Engineer: The target is UPF0146 protein IPdc08_01798, from Archaea.

Target sequence: MQEILEYILKNYSSASKIVEVGVGNHTEVLTKLKEKIDGEVTGVDIKDLKGIDRDDIFNPKLEIYRRAELIYAIRPEPELYPALKKIARYVKADLIIRPFSGDCCLDIEGLKLVNYGREFFYIMKG

Starting minibinder: QDEIEELRDYLEDLEDDYRQLAELILKTARAIRRFERRGGGGGEESREAYERARRRLARLMRSYFAVYRKIRRLRAELRRQ

Predicted structure:
Amino acid sequence: MQEILEYILKNYSSASKIVEVGVGNHTEVLTKLKEKIDGEVTGVDIKDLKGIDRDDIFNPKLEIYRRAELIYAIRPEPELYPALKKIARYVKADLIIRPFSGDCCLDIEGLKLVNYGREFFYIMKG
Amino acid sequence: QDEIEELRDYLEDLEDDYRQLAELILKTARAIRRFERRGGGGGEESREAYERARRRLARLMRSYFAVYRKIRRLRAELRRQ
């Protein structure tokens, strides 16, 4: 996860609000961003997890995402992509998706493939 | 040496992807088997769920083998170092 962390720190270090969707039990990136970014950095998951806001991205509580400059998700199920795009567009946030490394070259409306180091992300500007 | 450590970190990320895909594949395969044991009962919504699970499994398998190939190439590269 070093590349997505570095990319966010390079491009969003002065963001006032960043939200990770679908954190699960993999809190490394979220924790490091909270330590290094002065703005608000929060995580969401459909499960009720410690230190993570509970939310269903298909029926989102908009206050969680309002004024976010970046929404990102790590290894989300592809079925979540439309919901992620919808909420990012609604609140006018940038969206970053780091898929499984084997999911390259999906042609997804509105998402641009960006290579960074040895990894790639799908990015949509808000 | 820093380059070797970067390759090992990337390998760890690929191995994490591989493990998560394996878990999703097993879960999806179990759901498909449960449907097949019921003999296709349950109407239109159950059939649609079955077909979605089959498409999901195919997608997960493709991703799984793509990650496997990346892991193999990277391990070979690390042995040359």
């Amino acid at each position: 996860m070093q590349e997505i962390l570095e990319y966010i720190l390079k491009n969003y270090s002065s963001a006032s609000k960043i939200v990770e969707v679908g954190v699960g039990n993999h809190t490394e990136v979220l924790t490091k961003l909270k330590e290094k970014i002065d703005g608000e950095v929060t995580g969401v998951d459909i499960k009720d997890l410690k230190g993570i806001d509970r939310d269903d991205i298909f029926n989102p509580k908009l206050e969680i995402y309002r004024r976010a400059e970046l929404i990102y998700a790590i290894r989300p199920e592809p079925e979540l992509y439309p919901a992620l795009k919808k909420i990012a567009r609604y609140v006018k946030a940038d969206l970053i998706i780091r898929p499984f490394s084997g999911d390259c070259c999906l042609d997804i409306e509105g998402l641009k493939l960006v290579n960074y180091g040895r990894e790639f992300f799908y990015i949509m500007k808000g | 040496q820093d380059e070797i450590e970067e390759l090992r970190d990337y390998l760890e990320d690929l191995e994490d992807d591989y493990r998560q895909l394996a878990e999703l594949i097993l879960k999806t395969a179990r759901a498909i088997r449960r449907f097949e044991r019921r003999g296709g009962g349950g109407g239109e919504e159950s059939r649609e769920a079955y077909e979605r699970a089959r498409r999901r499994l195919a997608r997960l398998m493709r991703s799984y083998f793509a990650v496997y190939r990346k892991i193999r190439r990277l391990r070979a590269e690390l042995r040359r170092q």

Analyst: Every structure and every effect on binding here is a computed prediction, not a measurement.

Engineer: Would the R19->D variant bind more weakly than the starting design, or more strongly?

Analyst: More strongly, the prediction says, so D19 is carried forward. Neither residue makes a steady target contact from this position on helix 1, so the contacts don't explain the gain.

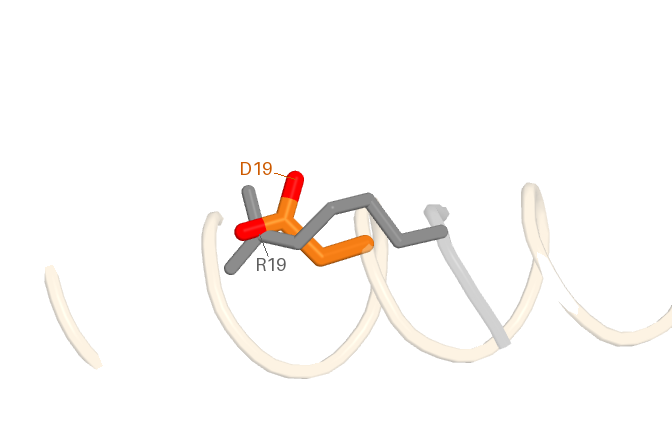
R19->D, with the old side chain gray and the new one orange; target residues, blue in close-ups, are too distant to appear here. Throughout, dashed lines are the polar contacts of just the one model drawn; a bond that most other predictions lack is treated as absent in the text.

Engineer: Does R56->K improve binding, or is it a liability?

Analyst: It's a predicted liability, and R56 stays. On helix 2, it forms a salt bridge with target E77. Lysine bridges both target E77 and E79, but binder R59 loses its own bridge to E77. That loss may outweigh the new contacts, including some on helix 1.

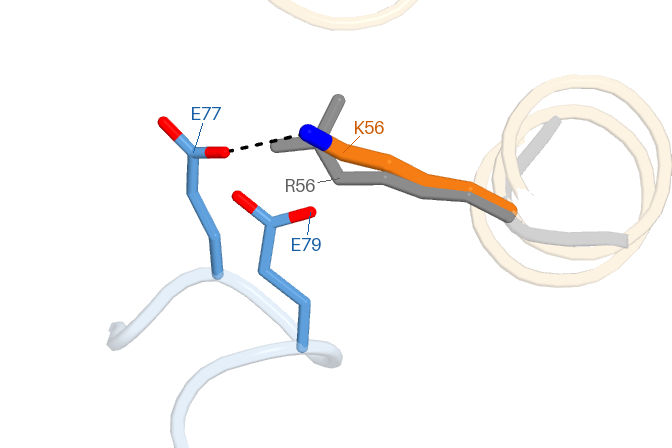
R56->K beside target E77 and E79, with the old binder laid onto the new pose.

Engineer: What does R8->Q do to target engagement?

Analyst: Probably nothing: the computed result is about the same, and R8 stays. Neither side chain engages the target consistently from this spot on helix 1.

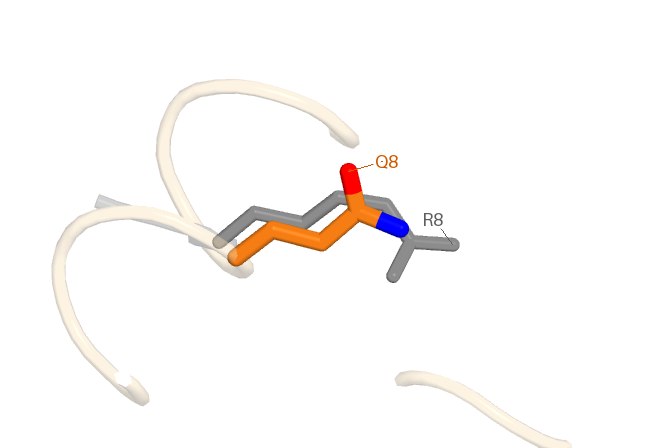
R8->Q, with no target residue near enough to draw.

Engineer: Which binds more tightly, the R59->Q variant or the best design so far?

Analyst: The best design so far, by a wide predicted margin. R59, on helix 2, pairs with target E77 and rests against P78. With glutamine, the binder cannot be placed reliably, which suggests that the positive charge matters here.

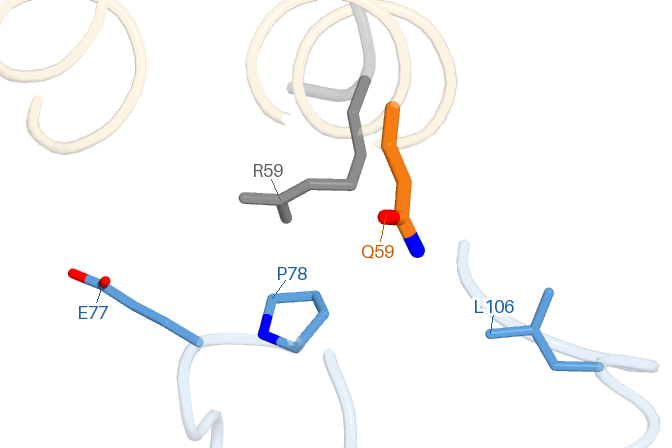
R59->Q with target E77, P78 and L106.

Engineer: Would K70->D make binding weaker or stronger?

Analyst: Far weaker, as modelled. K70, on helix 2, donates a hydrogen bond to the backbone of target S101. Aspartate is shorter and cannot donate that bond, which may be why the variant has no dependable binding arrangement.

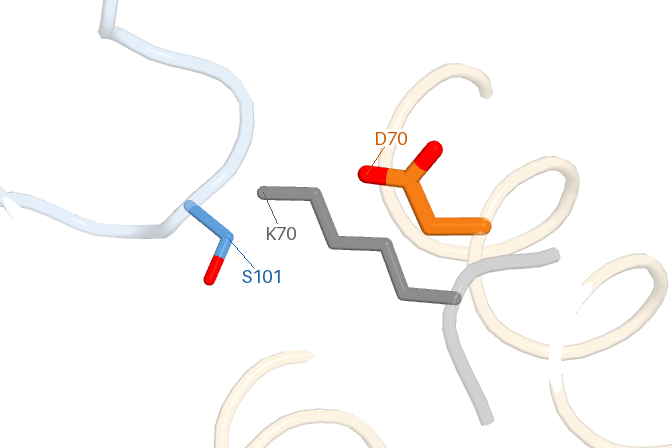
K70->D with target S101.

Engineer: Is Y10->K a help or a liability?

Analyst: A large predicted liability. Y10, on helix 1, lies against target R118 and E119. With lysine, the binder's placement becomes uncertain, perhaps because a broad ring gives way to a positive charge beside that arginine.

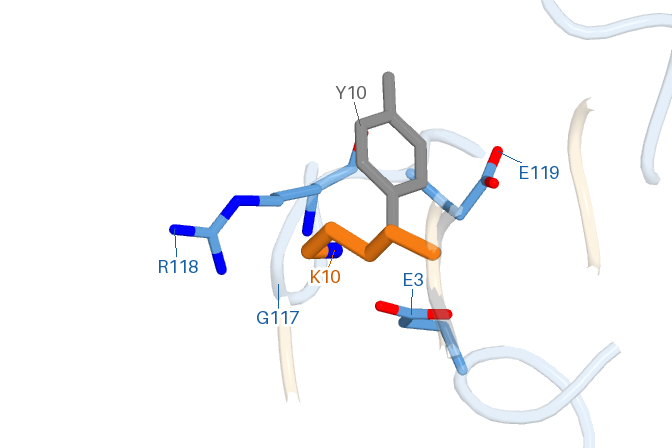
Y10->K laid onto the earlier pose, with target E3, G117, R118 and E119.

Engineer: What should D17->S mean for engagement?

Analyst: Much weaker engagement is expected. From helix 1, D17 forms salt bridges with target R75 and R98, touches F100, and hydrogen-bonds to the backbone and side chain of S101. Serine yields no convincing complex, probably because it lacks the charge and reach for this network.

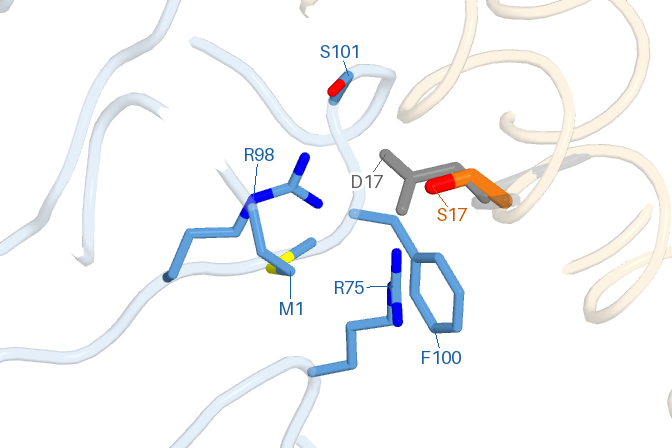
D17->S laid onto the earlier pose, with target R75, R98, F100 and S101.

Engineer: Compare Y10->V with the best design so far. Which holds tighter?

Analyst: The design with tyrosine, by prediction. Valine still touches target R118 but loses E119, so its small, branched side chain apparently cannot span the same surface.

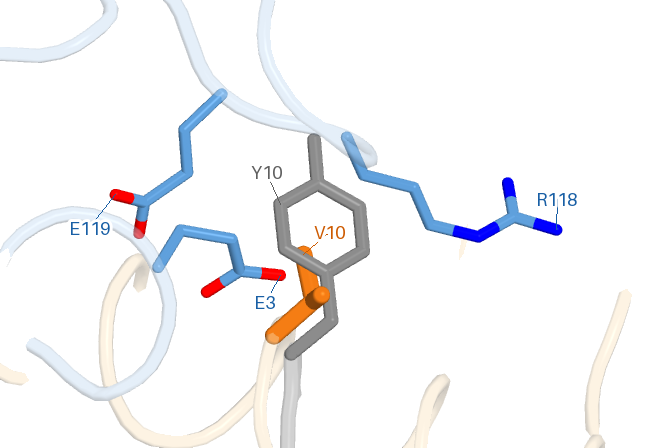
Y10->V with target E3, R118 and E119.

Engineer: Would D9->S weaken or strengthen binding?

Analyst: Probably neither; they are predicted to be roughly equal, and D9 stays. This helix 1 aspartate has no steady partner, and serine only grazes target Q2.

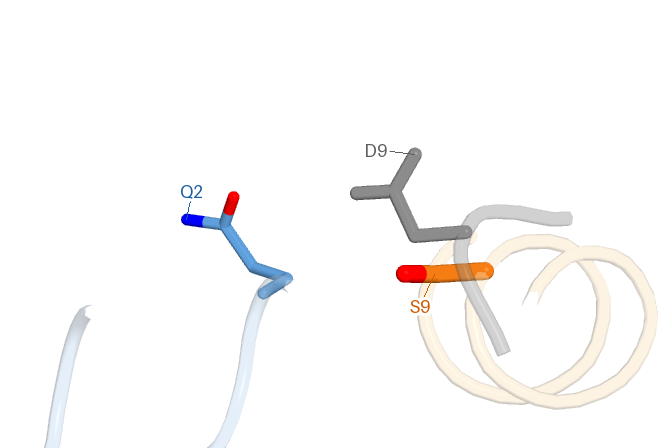
D9->S with target Q2.

Engineer: Does S63->A help binding or hurt it?

Analyst: It is predicted to hurt badly. S63, on helix 2, hydrogen-bonds to target D103. Alanine removes just the hydroxyl, yet the binder no longer docks convincingly, suggesting that this bond helps position the helix.

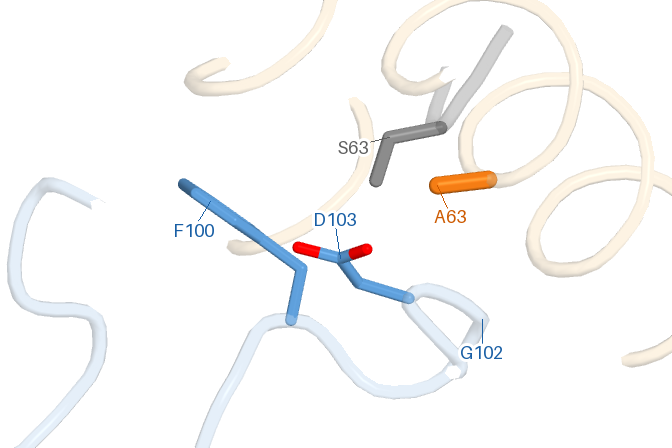
S63->A with target F100, G102 and D103.

Engineer: Predict the effect of D13->S on engagement.

Analyst: Stronger engagement is expected, and S13 joins D19 in the best design so far. D13, on helix 1, hydrogen-bonds to the backbone of target M1 but sits near the negative charges of E3 and E119. Serine instead hydrogen-bonds to target R98 and E119, so the swap appears to turn a repelling neighbour into a partner.

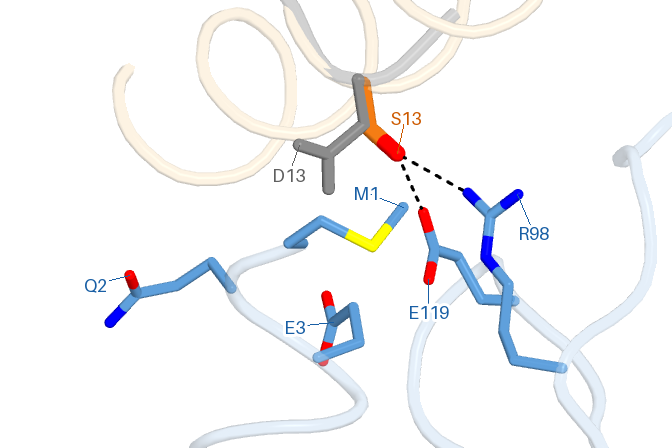
D13->S with target M1, E3, R98 and E119.

Engineer: Which binds more tightly, that design or its L14->A variant?

Analyst: That design does, as computed. L14, on helix 1, only brushes target S101, but alanine shifts contacts elsewhere. Binder S13 trades its bond to target E119 for one to M1, while binder L7 and V67 lose their packing against target R118 and S101, respectively. Although binder Y10 gains contacts, leucine may seat the helices better.

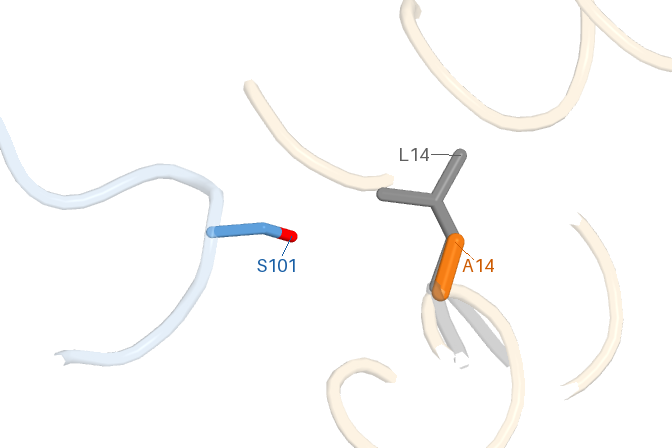
L14->A with target S101.

Engineer: Would the L21->M variant bind more weakly or more strongly?

Analyst: Far more weakly, according to the prediction. Both side chains reach target F100 from helix 1, and contact with target G102 passes from binder A66 to S63. These modest changes don't explain so large a drop.

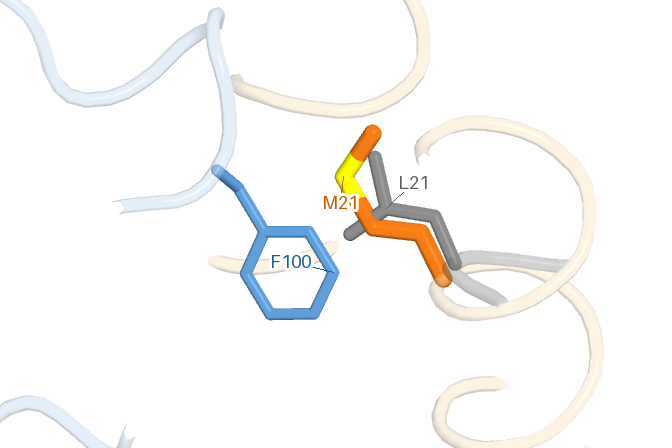
L21->M with target F100.

Engineer: Is D16->I an improvement or a liability?

Analyst: A predicted improvement, and I16 is kept. On helix 1, aspartate scarcely meets target R75 despite their opposite charges, whereas isoleucine packs against it. Binder S13 gains hydrogen bonds to that arginine, though binder Q20 loses some packing and D17 loses its bond to the target's S101 backbone. Arginine has a nonpolar stem, and isoleucine may steady it there.

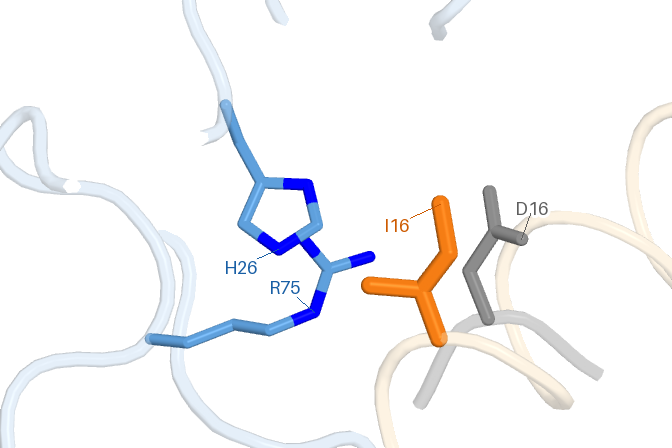
D16->I with target H26 and R75.

Engineer: How should L7->A affect engagement?

Analyst: It is predicted to strengthen it, so A7 is carried forward. This helix 1 position goes from packing against target R118 to skimming it, and binder E6 now lies against that arginine. A smaller residue may make room, but the evidence is mixed: E6 also nears the like charge of target E3, and binder K70 loses its hydrogen bond.

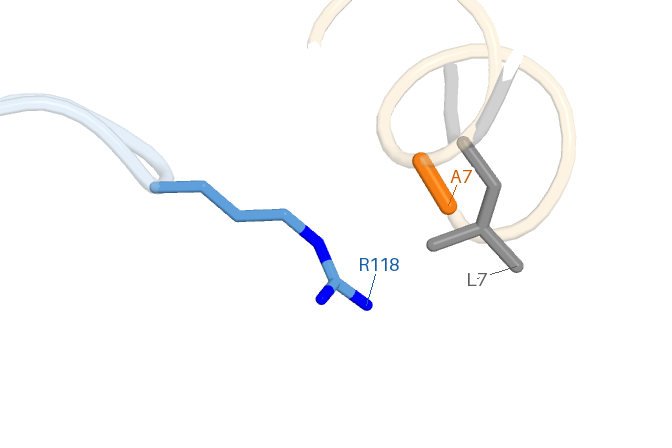
L7->A with target R118.

Engineer: Between Y10->D and the best design so far, which binds more tightly?

Analyst: The best design so far, by a large computed margin. Aspartate gains a salt bridge with target R118, as does binder E6, but position 10 loses contact with target E119. Together with the lysine and valine steps, this suggests that the ring's breadth matters more than charge pairing.

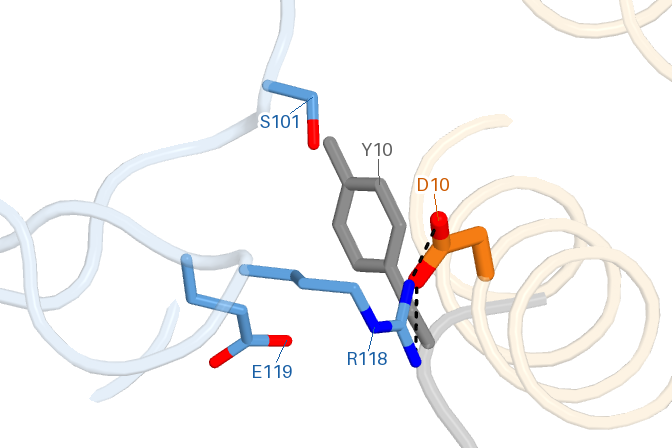
Y10->D with target S101, R118 and E119.

Engineer: Which design comes out best overall?

Analyst: The one carrying L7->A/D13->S/D16->I/R19->D. It is predicted to bind far better than the start, with a confidently modelled interface.

Final sequence: QDEIEEARDYLESLEIDYDQLAELILKTARAIRRFERRGGGGGEESREAYERARRRLARLMRSYFAVYRKIRRLRAELRRQ

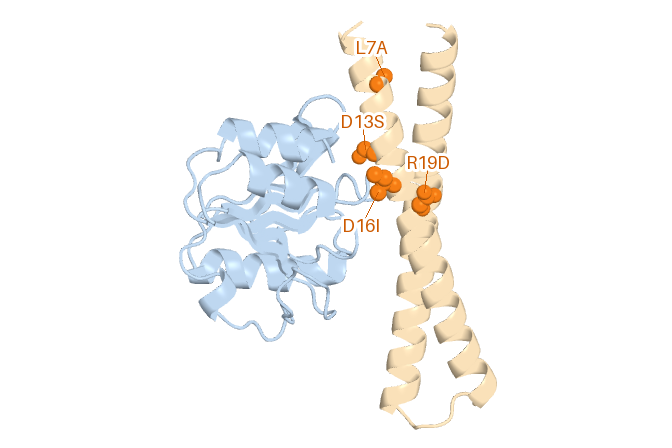
The whole final complex, with the target pale blue, the binder pale orange and the side chains that differ from the start as orange spheres.

Engineer: What does this target want from a binder?

Analyst: On helix 1, the predictions favor aspartate at 17 to pair with target R75 and R98, a small neutral hydroxyl at 13 beside target E119, and a nonpolar side chain at 16 against target R75. They favor tyrosine at 10 across target R118 and E119, leucine at 14, and leucine at 21 against target F100. Alanine at 7 and aspartate at 19 are preferred too, for less clear reasons.

On helix 2, they favor arginines at 56 and 59 facing the target's acidic E77 and E79, a hydroxyl at 63 for target D103, and lysine over aspartate at 70 beside target S101.

They argue against removing the charge at binder positions 17 or 59, placing an acid at 13, or giving up the ring at 10. Even conservative swaps at 21, 56 and 63 carry a predicted cost.